Client: The target is a DUF6848 domain-containing protein from Desulfovibrionaceae: MADDTPTKATEYVELKHEFFDRFKDADVTFKFHFKRPSTPQVARVQKSVLKNAGQAFRNLIMETVKPEDKDALKTALDEYSGLASTFGGALMASCGFGDLGN

The starting nanobody, numbered sequentially, is: EVQLVESGGGLVQPGGSLRLSCAASGSSISGNTMAWYRQAPGKGRELVAGIFGENYPAYADSVKGRFTISRDNAKNTLYLQMNSLRPEDTAVYYCAFKRDDAPSPLGQPYWGQGTLVTVSS

Predicted complex (target, then binder):
Amino acid sequence: MADDTPTKATEYVELKHEFFDRFKDADVTFKFHFKRPSTPQVARVQKSVLKNAGQAFRNLIMETVKPEDKDALKTALDEYSGLASTFGGALMASCGFGDLGN
Amino acid sequence: EVQLVESGGGLVQPGGSLRLSCAASGSSISGNTMAWYRQAPGKGRELVAGIFGENYPAYADSVKGRFTISRDNAKNTLYLQMNSLRPEDTAVYYCAFKRDDAPSPLGQPYWGQGTLVTVSS
Repeated sequence: MADDTPTKATEYVELKHEFFDRFKDADVTFKFHFKRPSTPQVARVQKSVLKNAGQAFRNLIMETVKPEDKDALKTALDEYSGLASTFGGALMASCGFGDLGN
Repeated sequence: EVQLVESGGGLVQPGGSLRLSCAASGSSISGNTMAWYRQAPGKGRELVAGIFGENYPAYADSVKGRFTISRDNAKNTLYLQMNSLRPEDTAVYYCAFKRDDAPSPLGQPYWGQGTLVTVSS
């Protein structure tokens, strides 16, 4: 058997999003690090996303973001509220809730 | 300017299937939240299914297990596969698109014109 030493689990995952902002006439890139959501955090999103997705995802990502990224994330969300669903959806998918449809 | 055009609605018997399409132009849908809403006669518009960000789908309890939302980024098109249709699914179905590259509050959703689905025995 080849050496199959387990890879050290990471506490945070990096999520990245890029787009062109016409008002800045520039490409914008956001990169943030998030912890795996807890079972209660996941359940809260699942219960509330159909009523208010923006708030549900904003709460999730502000609660799970690496402390060093928190101020930058808050600033980004205040400017681009759609990023809440972008990063929140990606975080939920990284936990196995993407592509399942249910 | 973003435009959304729904198609695929029609008359179908209970238990039947339909596939709705929403073709987007004027912006890429990749990575952006998209959703299907419906409005039955005399009722308010309700969220049926959404894909939040690139790949997190969620469904109303009334359609879970019967409907599947998906997208094809190469065709810039959102789909709703509707199986095991019931008379209570009769409604006008609307596509919605929310860009995350627009500053708030300018990031309000764009809506299509709707496509009628009638489920009757």

Consultant: Every structure, and every gain or loss of binding, is computed rather than measured.

Client: Binder Leu106, in CDR3, rests on target Phe23. What is the verdict on L106Y?

Consultant: Favourable; predicted binding goes up, and this becomes the working design. Tyrosine keeps the contact, and pairing two aromatic rings may suit it, although binder Ser104 loses its hydrogen bonds to target Ser81.

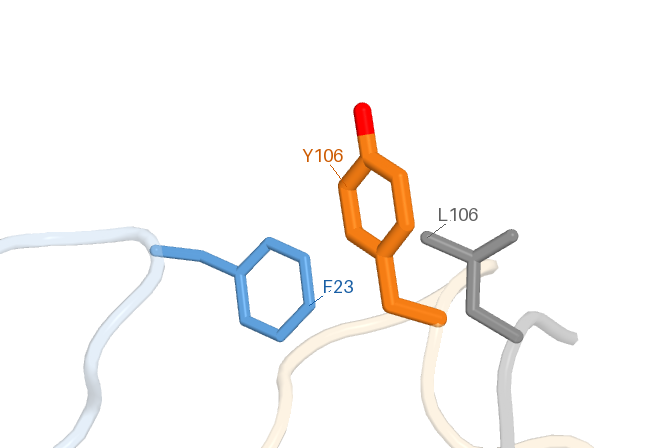
L106Y beside target Phe23, with the old side chain gray, the new orange and target residues blue. Dashes in these pictures mark polar contacts in a single prediction; the discussion ignores those that don't recur across predictions.

Client: In CDR3, Lys98 hydrogen-bonds to target Ser81, and Asp100 to target His17 and Thr86. Does K98N with D100T gain affinity?

Consultant: No, predicted affinity falls. Asn98 only grazes target Ser85, while Thr100 keeps the His17 bond but loses Thr86. Either shorter side chain could be responsible.

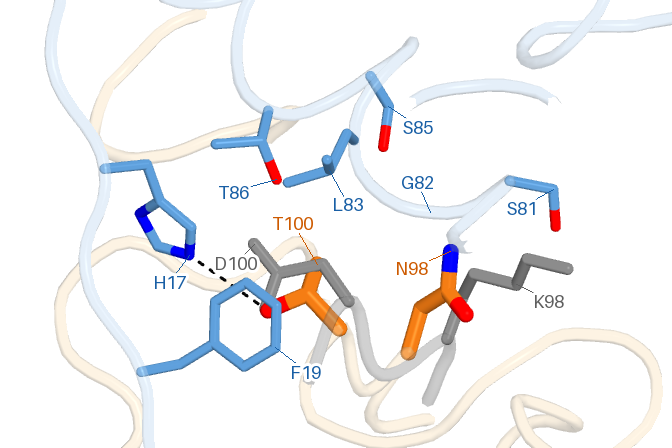
K98N and D100T near target His17, Ser81 and Thr86.

Client: Binder Asp100 also lies against target Gly82 and Leu83. Should D100N alone improve things?

Consultant: No, expect a steep decline. Asparagine keeps target Gly82 and Thr86 but gives up His17 and Leu83, and binder Lys98 disengages. The loop may miss the negative charge.

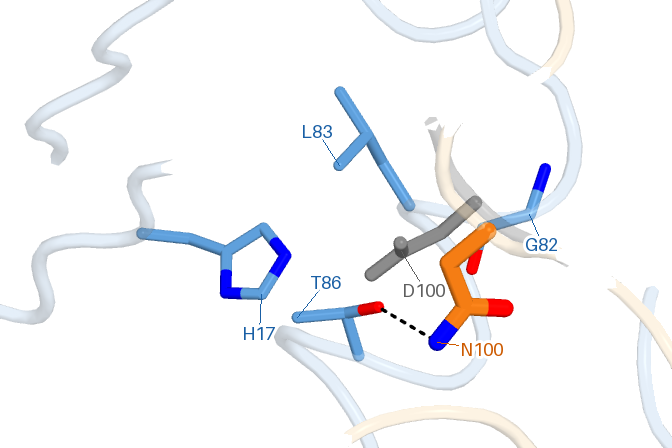
D100N among target His17, Gly82, Leu83 and Thr86.

Client: Binder Arg99 sits near target Arg22. Suppose R99D accompanied D100N. Would the binder be poorer?

Consultant: No, it is predicted to be better, and both mutations join the working design. Asp99 makes no steady contact, but binder Asp101 now bonds to target His17. Since D100N alone lost ground, R99D makes the difference, plausibly by removing repulsion between the arginines.

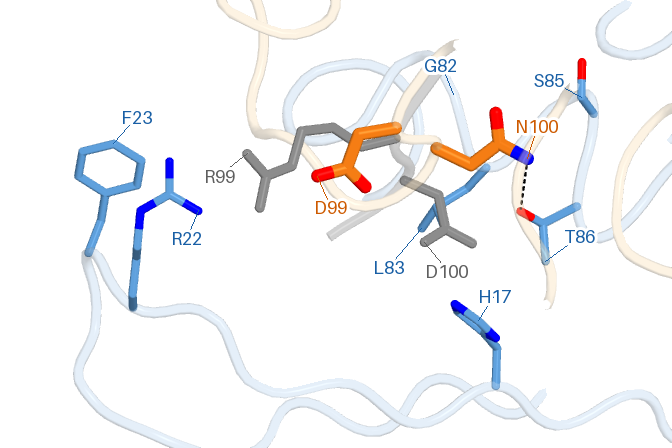
R99D and D100N near target His17, Arg22 and Thr86.

Client: Besides that bond, binder Asp101 touches target Phe19. Would D101Y mature affinity?

Consultant: No, it erodes predicted affinity. Tyrosine keeps both contacts and reaches target Leu83, but binder Ser104 loses its bonds to target Ser81. The bulkier ring may displace the loop.

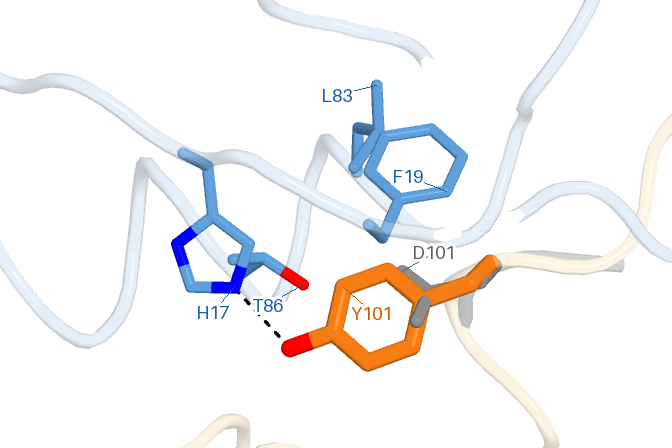
D101Y beside target His17, Phe19 and Leu83.

Client: Phe52, in CDR2, nestles against target Val49, Ala53 and Phe57. Is F52L, with D101L at the His17 contact, harmful or helpful?

Consultant: Very harmful in the prediction, which finds no reliable binding arrangement. Losing either an aromatic ring or a hydrogen-bonding group could explain it.

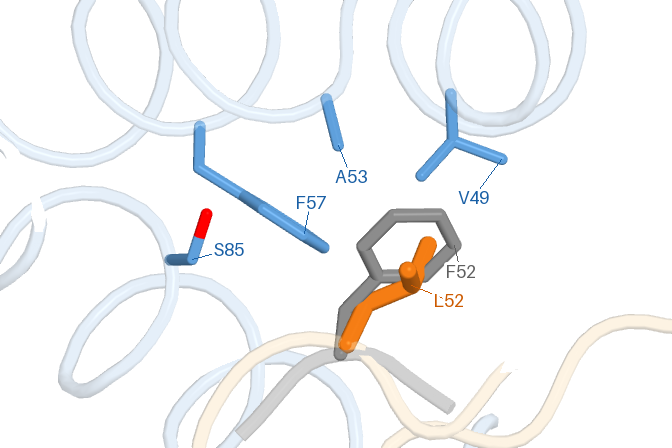
F52L near target Val49, Ala53 and Phe57.

Client: Gly31, in CDR1, brushes target Thr86, to which binder Asn100 bonds. How would you judge G31D with N100H?

Consultant: Strongly unfavourable; predicted binding drops, and the nanobody's placement becomes uncertain. Both add bulk near Thr86, so crowding is possible.

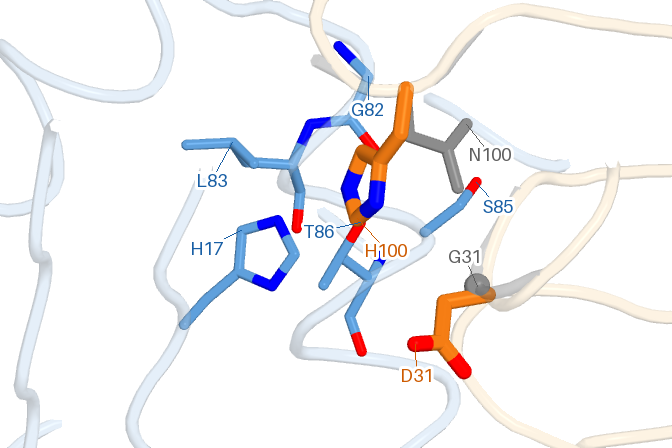
G31D and N100H overlaid on the earlier pose, near target Gly82 and Thr86.

Client: Back at binder Phe52 and its hydrophobic patch, does F52Y raise affinity?

Consultant: No, predicted affinity falls sharply, with no dependable pose. The added hydroxyl may be awkward to accommodate in this design.

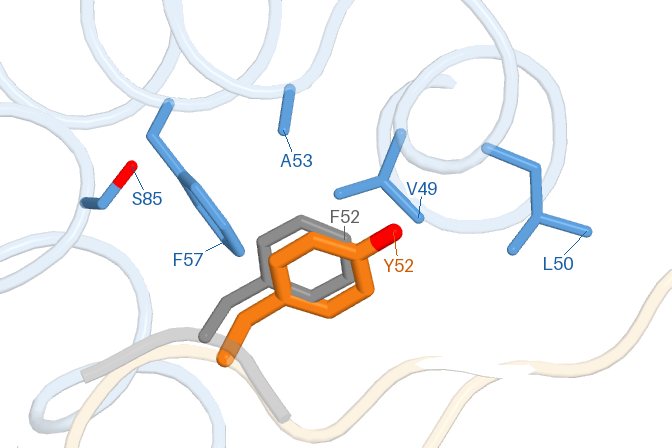
F52Y near target Val49, Ala53 and Phe57.

Client: Pro57, in CDR2, lies against target Gly98, Asp99 and Leu100. Should we expect improvement from F52Y plus P57H?

Consultant: No, expect no meaningful change, so neither is kept. Tyr52 holds the original patch and adds target Ser85, while His57 hydrogen-bonds to target Asp99. P57H evidently offsets the tyrosine's cost, perhaps through that bond.

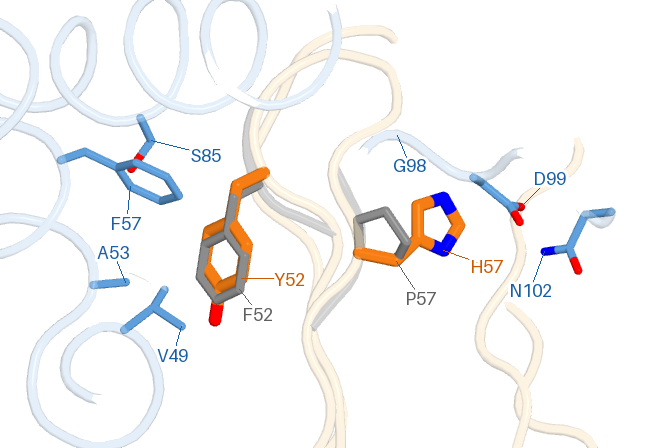
F52Y and P57H near target Phe57, Ser85 and Asp99.

Client: Binder Asn100 and Asp101 bond to target Thr86 and His17, respectively. Would N100V with D101E make a poorer binder?

Consultant: Yes, a much poorer one by prediction, without a trustworthy pose. Valine's side chain cannot hydrogen-bond, and glutamate may overreach, but their effects cannot be separated.

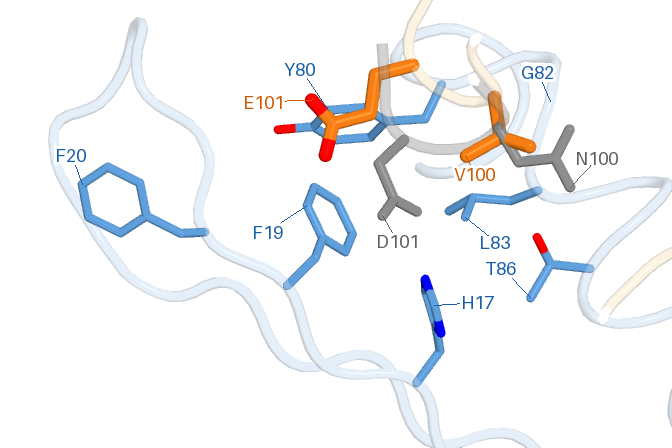
N100V and D101E overlaid on the earlier pose, near target His17, Phe19 and Thr86.

Client: Binder Ser104 bonds to target Glu79, backbone to backbone, and to Ser81. Is S104N, with F52W at the hydrophobic patch, affinity-maturing?

Consultant: No, predicted affinity erodes badly, and no convincing complex emerges. Both replacements are larger, and either might overfill its site.

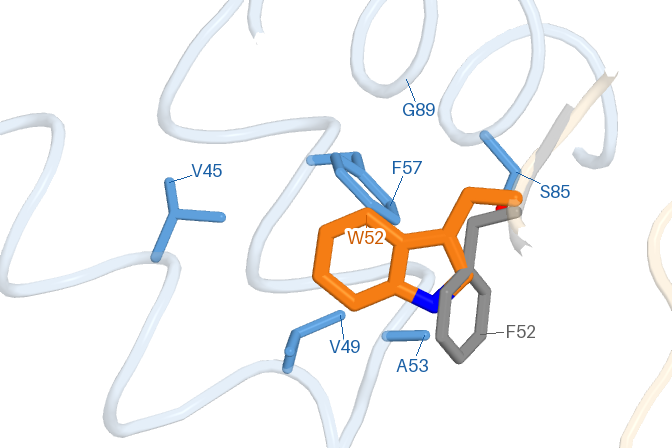
F52W overlaid on the earlier pose, near target Val49, Ala53 and Phe57.

Client: Ile51, in CDR2, touches target Leu100. Does I51L hurt or help?

Consultant: It is predicted to hurt greatly, leaving the docking unresolved. That one contact hardly explains such a loss; different branching might disturb CDR2.

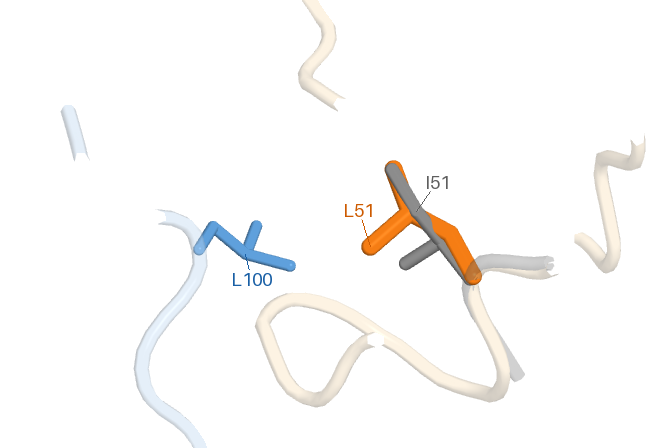
I51L overlaid on the earlier pose, beside target Leu100.

Client: What is your verdict on F52Q, at the hydrophobic patch, with N100F, at the bond to target Thr86?

Consultant: Very unfavourable; predicted binding goes down, with no settled orientation. This mutant puts a polar group on a greasy surface and a greasy ring at a polar site, and either could be costly.

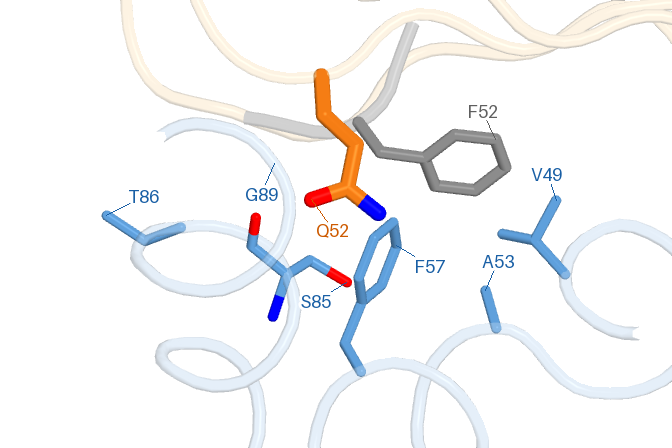
F52Q overlaid on the earlier pose, near target Val49, Ala53 and Phe57.

Client: Asn55, in CDR2, leans on target Leu100. Is N55D an affinity gain?

Consultant: No, the model shows a large loss and cannot place the nanobody securely. A negative charge may be unwelcome beside that leucine and near target Asp99.

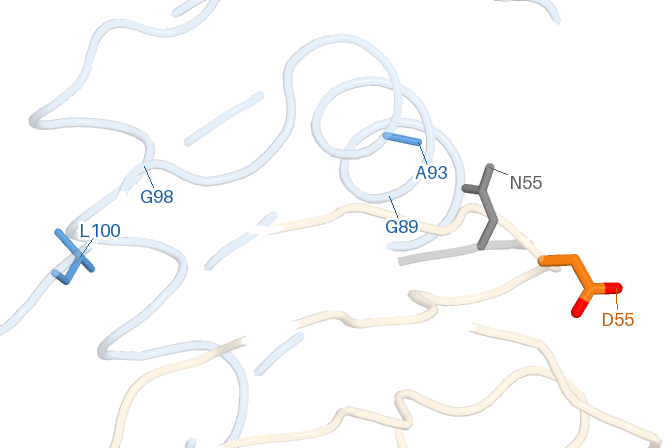
N55D near target Ala93, Gly98 and Leu100.

Client: Binder Pro57 meets the target's Gly98 to Leu100 loop, and Asp101 meets target His17 and Phe19. Would P57T with D101N improve the binder?

Consultant: Yes, improvement is expected, and both enter the working design. Thr57 only skims that loop, Asn101 keeps both partners, and binder Pro103 gains target Asp21. Position 101 apparently can do without a charge, though neither mutation can be credited individually.

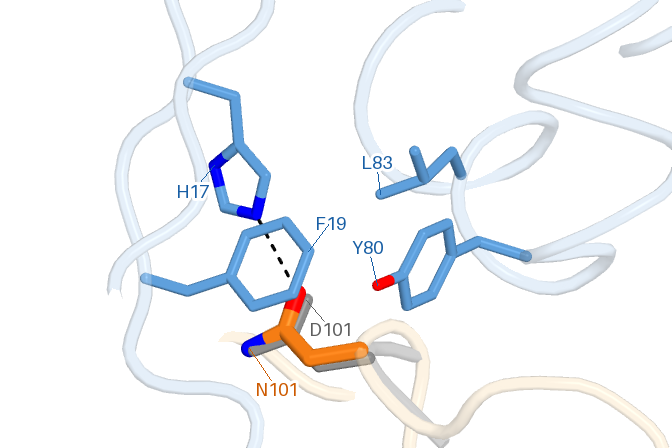
D101N beside target His17 and Phe19.

Client: Binder Ile51 now has no steady contact, and Tyr106 rests on target Phe23. Would I51F with Y106H weaken binding?

Consultant: No, it is predicted to be about as good, and the working design stands. Phe51 makes no lasting contact, while His106 still meets Phe23, suggesting another ring can serve there.

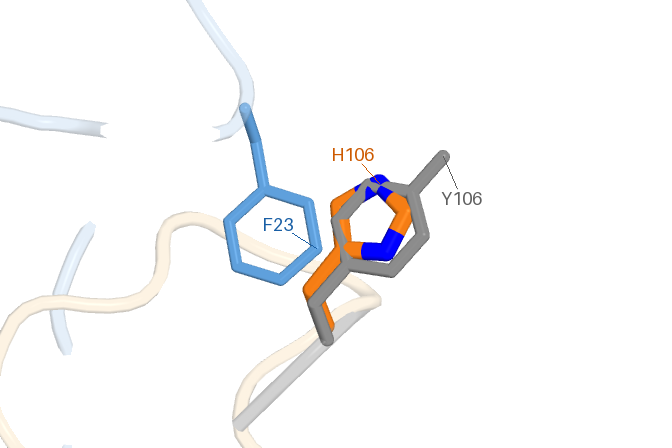
Y106H beside target Phe23.

Client: In CDR3, Ala102 grazes target Phe23, Glu79 and Tyr80, while Pro103 sits against target Asp21, Phe23 and Tyr80. Would A102Y with P103M mature affinity?

Consultant: No, modelled affinity drops steeply. The new residues meet only Glu79 and Tyr80, and binder Tyr106 also loses Phe23. Added bulk or the loss of proline's rigidity may reshape the loop.

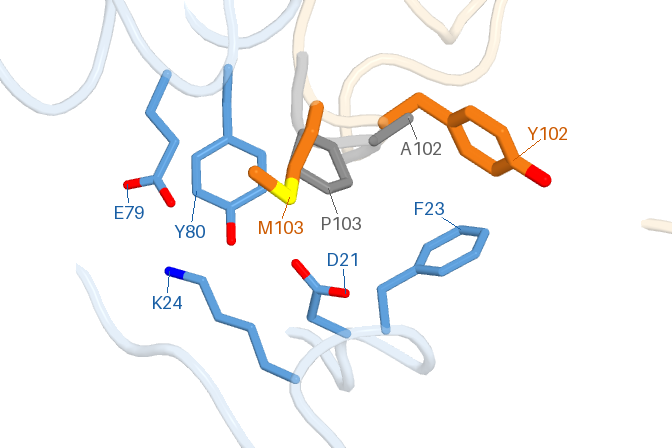
A102Y and P103M near target Phe23, Glu79 and Tyr80.

Client: Binder Asn100 touches target Gly82 and bonds to Thr86 and, through its backbone, Leu83. Is N100Y harmful or helpful?

Consultant: Severely harmful, by prediction. Tyrosine lies against target Phe19, Gly82 and Leu83 but forfeits both bonds, and binder Asn101 loses target His17. New backbone bonds elsewhere apparently cannot compensate for disrupting this polar network.

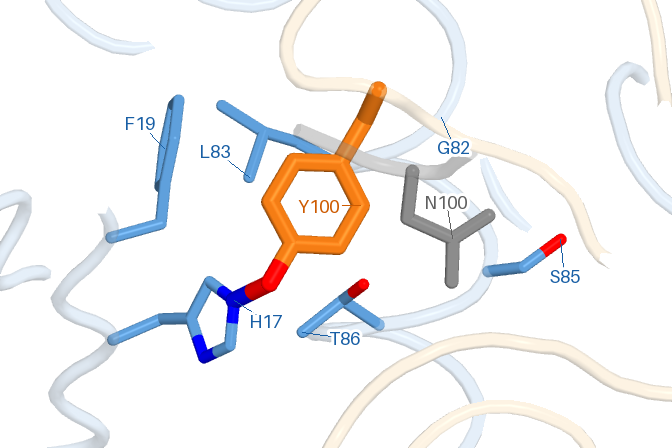
N100Y among target Phe19, Gly82, Leu83 and Thr86.

Client: Binder Lys98 hydrogen-bonds to target Ser81. How does K98L fare?

Consultant: Neutral; predicted binding is flat, so lysine stays. Leucine makes no steady contact, suggesting that bond is dispensable.

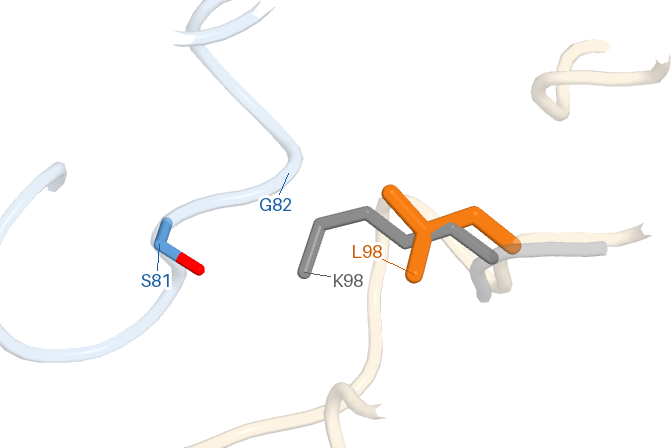
K98L near target Ser81 and Gly82.

Client: Which design is best overall?

Consultant: The one carrying P57T, R99D, D100N, D101N and L106Y, predicted to bind far better than the start: EVQLVESGGGLVQPGGSLRLSCAASGSSISGNTMAWYRQAPGKGRELVAGIFGENYTAYADSVKGRFTISRDNAKNTLYLQMNSLRPEDTAVYYCAFKDNNAPSPYGQPYWGQGTLVTVSS

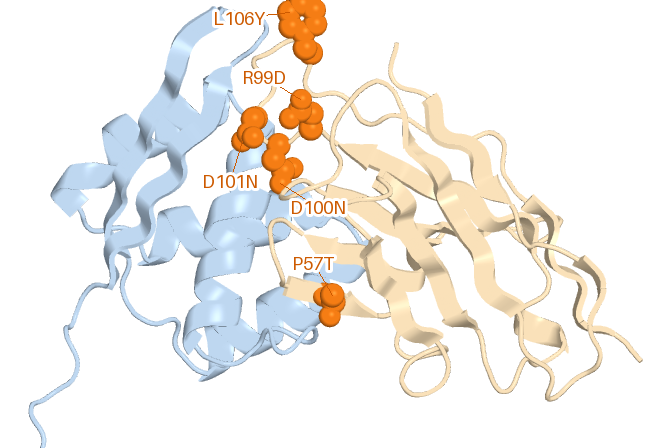
The final complex, with the target pale blue, the binder pale orange and the mutated side chains as orange spheres.

Client: What does this target want from a binder?

Consultant: The predictions favour hydrophobic packing from CDR2: Phe52 against target Val49, Ala53 and Phe57, and Tyr56 against target Phe57, Gly89, Met92 and Phe97. Framework Leu47 covers target Leu50, though neither it nor Tyr56 is varied here. Neutral Asn55 suits target Leu100.

In CDR3, they favour compact polar residues at 100 and 101, bonding to target Thr86 and His17, with Asn100 succeeding alongside Asp99 but not Arg99. Pro103 and a ring at 106 cover target Phe23, while Ser104's backbone pairs with target Glu79.

They argue against positive charge near target Arg22, bulk at binder positions 100 to 103, aspartate at 55, leucine at 51, and replacing Phe52 without a compensating change. Even conservative mutations need judging in combination, since D100N and F52Y each fare very differently with a partner.